The target is coenzyme PQQ synthesis protein D (PqqD) from Nocardia, possibly just one domain of it. The binder is a 126-residue nanobody, numbered sequentially along its chain rather than by an antibody scheme.

Target sequence: MGDSPRTQSRKCAVMNSLFLDTVSLAETDYGVMLLDEKSGVYWGLNGTAVLALQEFARSGSQTAAAAAVAAKYDVGEQEALDDLRSLLGQLRAAELLRGPA

Starting nanobody: DVQLVESGGGLVQAGGSLRLSCAASGFTFSNYAMYWGRQAPGKGREWVSGINNDGSIMAYASSVKGRFTISRDNAKNTLYLQMNNLKPEDTALYYCVKGETSYVPFGDDTSYFDYWGQGTQVTVSS

The predicted pose of the binder on its target:
Amino acid sequence: MGDSPRTQSRKCAVMNSLFLDTVSLAETDYGVMLLDEKSGVYWGLNGTAVLALQEFARSGSQTAAAAAVAAKYDVGEQEALDDLRSLLGQLRAAELLRGPA
Amino acid sequence: DVQLVESGGGLVQAGGSLRLSCAASGFTFSNYAMYWGRQAPGKGREWVSGINNDGSIMAYASSVKGRFTISRDNAKNTLYLQMNNLKPEDTALYYCVKGETSYVPFGDDTSYFDYWGQGTQVTVSS
């Protein structure tokens, strides 16, 4: 073992700005893995969640991110928006996101 | 009436793998977060892993980091735990747990656990 703890990917690079500096991201076969260095809790995000967060990080717009998810996964835009808001709320409750003080 | 029936436990040597299953009934499975908890002999219950209603977010205790994978199949009302690289300290009765809400709350707080199954025994020999 003894590998570098750093993992770099296109998915991780875009969405990394959403997360606290104490959160490490790694791409997996099925999505993205987060290590919260403060709590030691290990979080997984599936591909739908990763797409939503990448588009949100890129655009700054929940509605634009929801539209991207709706288009790729053939679901309603309002459903995708509700899901994104829930996802962000859950990540914030887990204290993983950068946010306004 | 909520029912959670765990299976897949057994005796395994250290370094081995097991896959636990939990068949759920009596509620709309896809509306709720689900968890695995465990209880070692003579110890309190410990949170192991959780998964939100649609499987988009999963959480794992530090003690199982990188070794366990939680998943769910909402079409089959079934929760899973793939356990790899098992250690003797993983020896415990493993419980399937139904949450009160659709999402995984903050890590080690078991106050959100609504129902527990009877459990399936996992014994890891050195």

The site on the target comprises a strand from G40 to L45, the loop residue N46, and the helical residues A49, D83, L87, Q90 and L91. All structures and effects on binding here are computed from a predicted interface, not measured. Each variant is compared with its parent, the best design so far, and every change is in the nanobody.

## Position 114

What does D114A do in CDR3? Predicted affinity is lower, so the starting design stays the parent. Neither aspartate nor alanine keeps a steady contact with the target, and the interface offers no explanation.

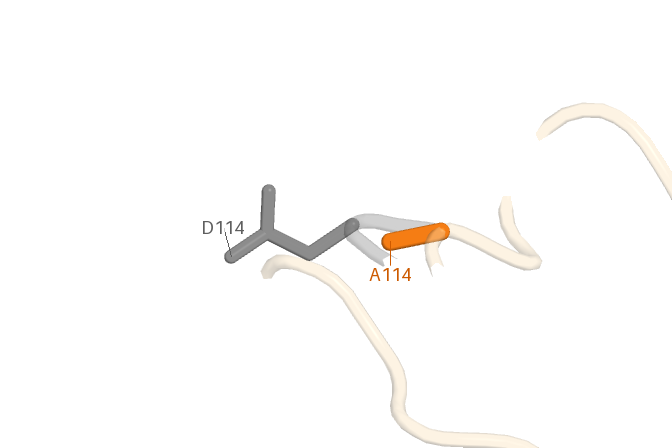
D114A has no target residue near enough to draw; close-ups show old side chains in gray, new ones in orange and target residues in blue. In every panel, a dashed line is a polar contact in that particular model; the discussion ignores those that don't recur across predictions.

## Position 57, leucine

How does I57L fare in CDR2? It is predicted to bind better and becomes the parent. Isoleucine rests against the target's W43, L87 and Q90. Leucine keeps W43 and Q90 but trades L87 for L45 and L91. Branching farther from the backbone probably helps it fit this largely hydrophobic patch between strand and helix.

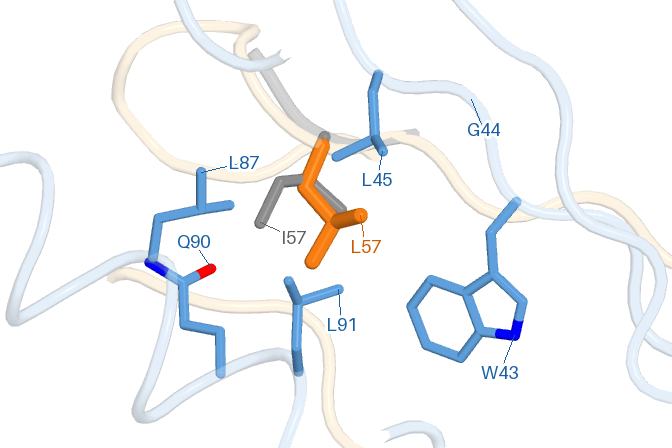
I57L among the target's W43, L45, L87, Q90 and L91.

## Position 54

What follows from D54S in CDR2? Predicted affinity is about the same, and the parent stays. The binder's D54 sits near the like charge of the target's D83, while serine makes no lasting contact. Any repulsion seems to cost little.

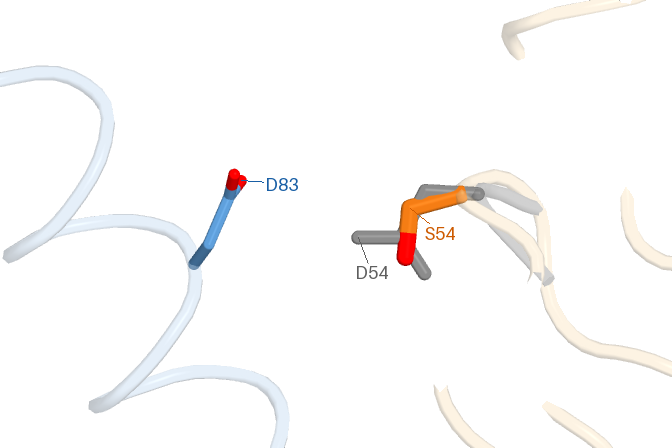
D54S near the target's D83.

## Position 57, aspartate

What happens with L57D? The variant is predicted to bind far more weakly and is dropped. Leucine nestles against the target's W43, L45, Q90 and L91, whereas the aspartate variant cannot be placed reliably. Burying a charge among mostly nonpolar side chains is probably costly.

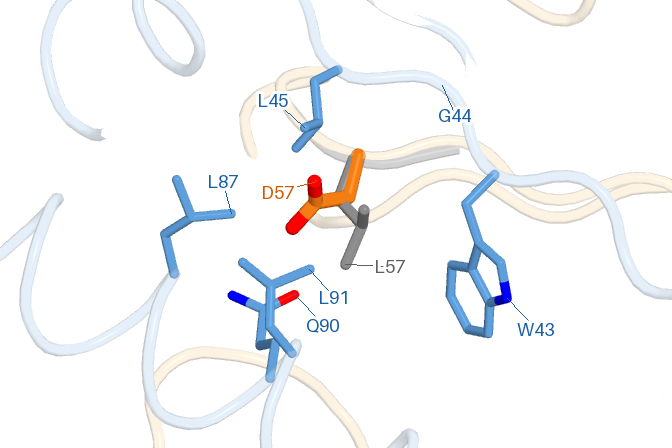
L57D, laid onto the parent's pose, with the target's W43, L45, Q90 and L91.

## Position 57, asparagine

And L57N? Predicted affinity is far lower, so leucine stays. This variant also lacks a dependable pose. Asparagine is neutral and close to leucine in shape, which suggests that the patch around the target's W43 disfavors polarity even without a charge.

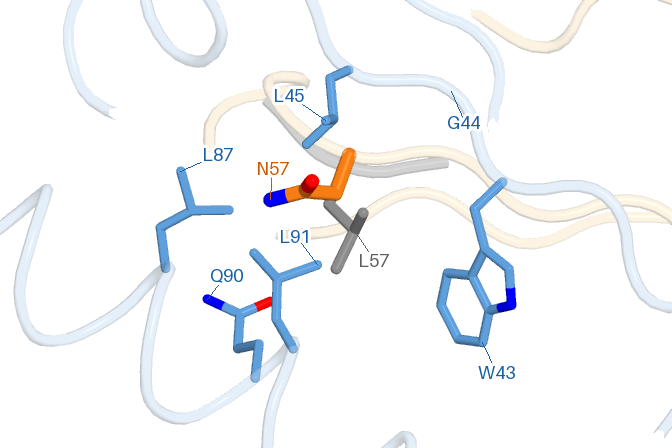
L57N, laid onto the parent's pose, with the target's W43, L45, Q90 and L91.

## Positions 102 and 103

How does CDR3 respond to S102N/Y103W? The pair is predicted to bind much worse and is discarded. In the parent, S102 grazes the target's Q90 and Y103 leans on it. Larger residues may crowd that helix, but the new pose is uncertain and neither change is tested alone.

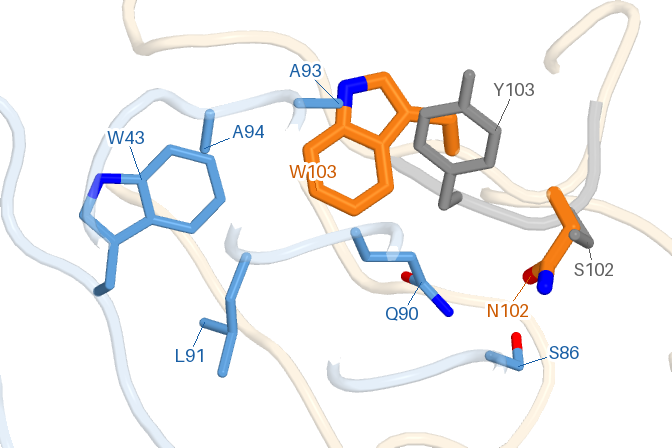
S102N/Y103W, laid onto the parent's pose, near the target's S86, Q90 and A94.

## Positions 52, 57 and 104

What comes of N52T/L57Q/V104T? Predicted affinity is far lower, and the parent stands. Beforehand, N52 in CDR2 hydrogen bonds to the target's Q90, L57 fills the hydrophobic patch, and V104 in CDR3 brushes W43 and Q90. Afterward there is no trustworthy pose. Polar glutamine at 57 is a likely cause, though the other changes may contribute.

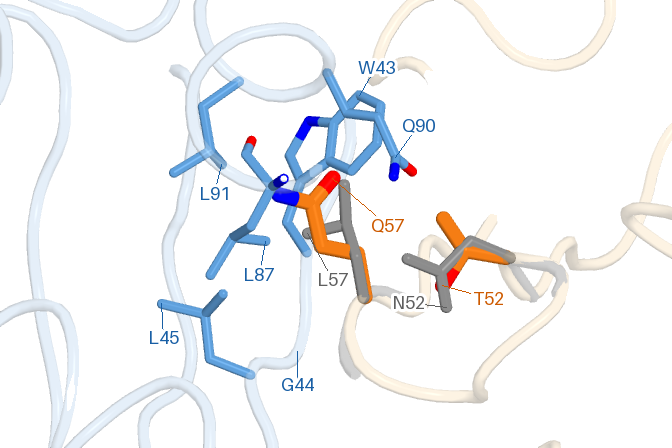
L57Q and N52T, laid onto the parent's pose, with the target's W43, L45, Q90 and L91.

## Positions 52, 102 and 104

What about N52I/S102T/V104T? This variant is predicted to bind far more weakly and is set aside. All three original residues reach the target's Q90, and the new complex is too uncertain to read. Isoleucine cannot reproduce the side-chain hydrogen bond of N52, a plausible reason that these combined changes cannot establish.

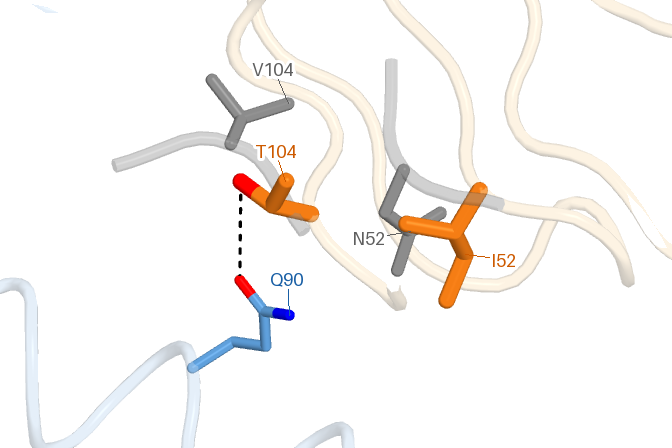
N52I and V104T beside the target's Q90.

## Positions 55 and 104

What is the effect of G55R/V104E? Predicted affinity is much lower, leaving the parent in place. In CDR2, G55 only skims the target's N46, whereas R55 forms a backbone hydrogen bond with it. E104 loses valine's light contact with W43 and Q90. A charge may be unwelcome beside the tryptophan, though the arginine could also be responsible.

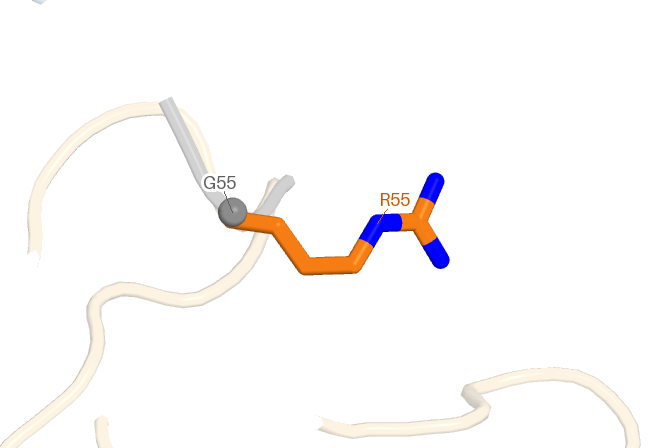
G55R, with no target residue close enough to draw.

## Positions 52 and 106

How does N52L/F106W compare? It is predicted to bind worse and is not kept. L52 gives up the hydrogen bond to the target's Q90 and hardly reaches it. In CDR3, W106 lies against S39, V41, W43 and A94 just as phenylalanine does. The lost bond is the more visible explanation, although the larger ring is not cleared.

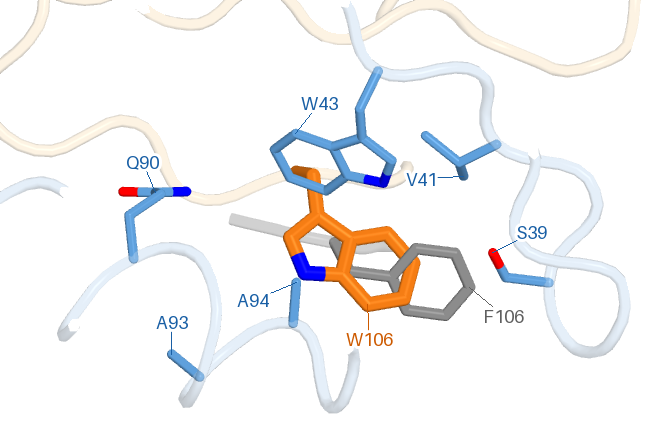
F106W with the target's S39, V41, W43 and A94.

## Positions 54, 55 and 58

What does D54T/G55E/M58F do in CDR2? Predicted affinity is higher, and all three changes enter the parent. T54 removes the like charge near the target's D83, and E55 gains a backbone hydrogen bond to N46. F58 keeps methionine's contacts with G44 and L45, including the backbone bond to G44, and adds Y30. Elsewhere, the binder's Y103 meets G89, while its Y60 stops pressing against Y42.

No single change can be credited. Since D54S is neutral, charge removal alone seems an unlikely cause.

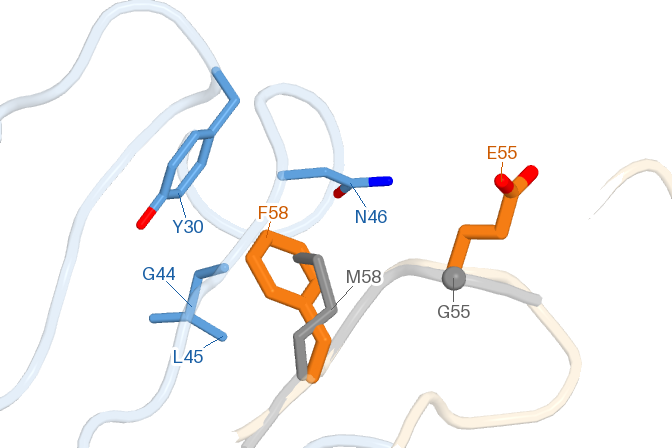
M58F and G55E with the target's Y30, G44, L45 and N46.

## Positions 57, 58 and 104

Where does L57Q/F58I/V104L lead? The variant is predicted to bind far worse, so the parent is retained. There, L57 contacts the target's W43, L45, L87 and L91, F58 lies along the strand, and V104 rests on W43. No reliable arrangement replaces these contacts. The result fits the other polar substitutions at 57, without isolating glutamine.

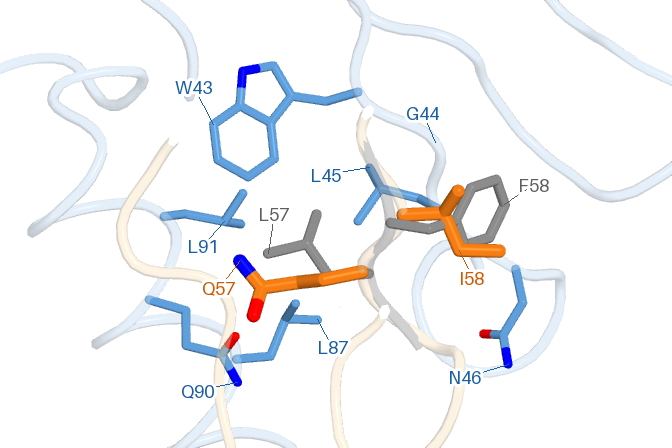
L57Q and F58I, laid onto the parent's pose, with the target's W43, G44, L45 and L91.

## Position 103

What happens with Y103G? The variant is predicted to bind more tightly and becomes the parent. Tyrosine lies against the target's G89 and Q90, while glycine scarcely touches Q90. Lost contact does not itself explain a gain, but less bulk or a more flexible backbone may let CDR3 settle against the helix.

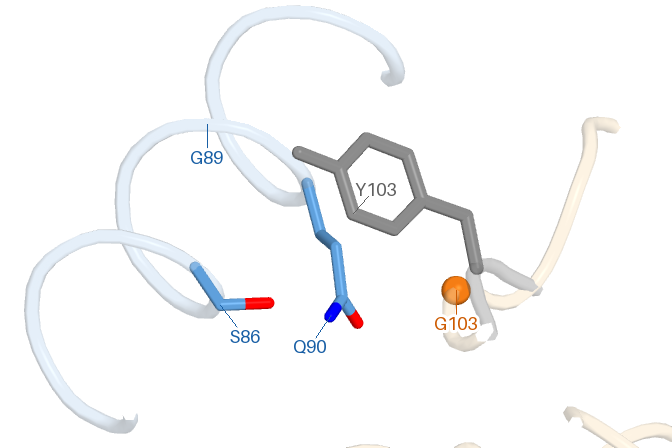
Y103G near the target's S86, G89 and Q90.

## Positions 58 and 105

How does F58S/P105K fare? Predicted affinity is higher, and both changes carry forward. S58 sheds the ring's packing with the target's Y30, G44 and L45 but keeps the backbone bond to G44. In CDR3, K105 loses proline's faint contact with W43. Meanwhile, the binder's V104 gains a backbone hydrogen bond to Q90, and F106 gains contact with V41. Removing proline may let the loop rearrange, though the two effects are not separated.

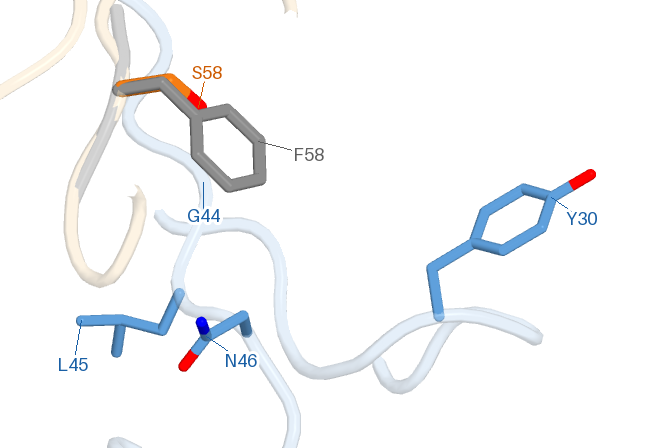
F58S with the target's Y30, G44, L45 and N46.

## Positions 58 and 59

What results from S58M/A59I in CDR2? The pair is predicted to bind more weakly, and the parent stays. M58 keeps the backbone bond to the target's G44 and adds packing there. I59 reaches V41 as well as alanine's partner, W43. These added contacts do not explain the decline; the extra bulk may strain the paired strands.

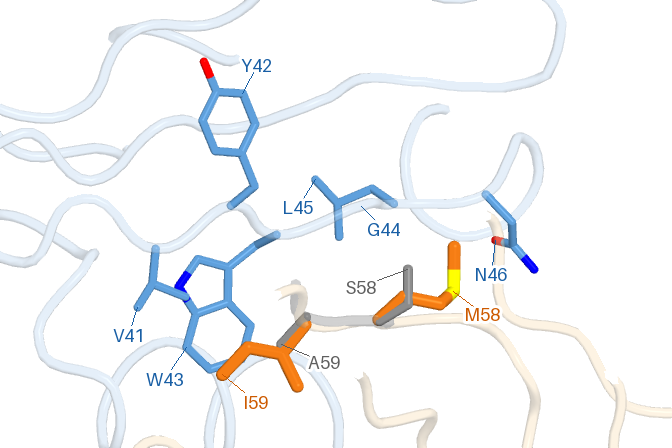
S58M/A59I along the target's strand, including V41, W43 and G44.

## Positions 56 and 104

What does S56N/V104P do? Predicted affinity is far lower, and the variant is dropped. In the parent, S56 in CDR2 pairs backbone to backbone with the target's N46, and V104 makes its backbone bond to Q90. The variant's placement is uncertain. Proline restricts the loop and lacks a backbone NH, but asparagine may also disturb the pairing.

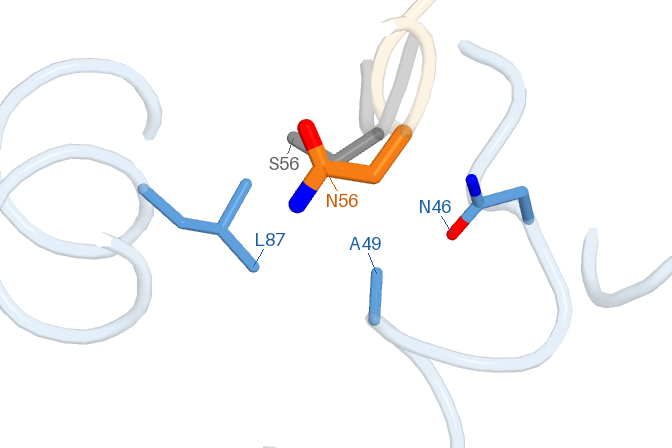
S56N, laid onto the parent's pose, near the target's N46, A49 and L87.

## The resulting design

The best design carries D54T/G55E/I57L/M58S/Y103G/P105K. It is predicted to bind far better than the starting nanobody, with a confidently modelled interface.

Final nanobody: DVQLVESGGGLVQAGGSLRLSCAASGFTFSNYAMYWGRQAPGKGREWVSGINNTESLSAYASSVKGRFTISRDNAKNTLYLQMNNLKPEDTALYYCVKGETSGVKFGDDTSYFDYWGQGTQVTVSS

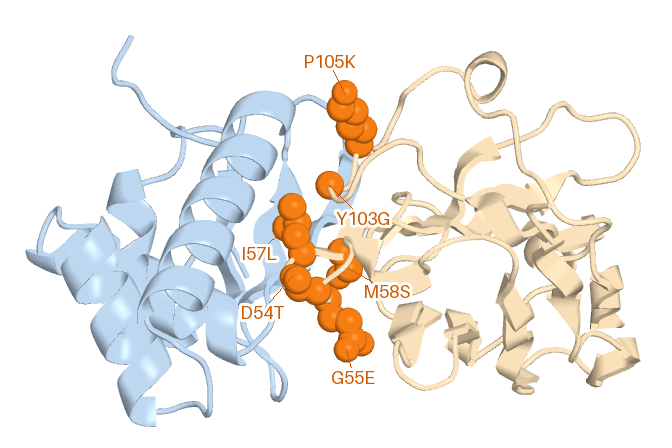
The final complex, with the target pale blue, the binder pale orange and side chains that differ from the start as orange spheres.

## What this target wants

The predictions favor a binder that pairs along the target's strand. Binder residues S56, S58 and Y60 bond backbone to backbone with N46, G44 and Y42, respectively. E55 adds a backbone bond to N46, and framework K65 rests on Y42. Position 58 keeps its bond with methionine, phenylalanine or serine, and the best design has small residues at both 58 and 59.

The clearest side-chain preference is leucine at binder position 57, set among the target's W43, L45, L87, Q90 and L91. The binder's A59 and aromatic F106 also cover W43, with F106 reaching V41. On the helix, Q90 hydrogen bonds with the binder's N52 and the backbone at V104, and glycine is favored over tyrosine at 103.

The predictions argue most directly against polar or charged residues at 57, and also favor keeping D114. Replacing N52 or V104, or enlarging 58 and 59 together, is disfavored too, though that evidence comes only from combined changes.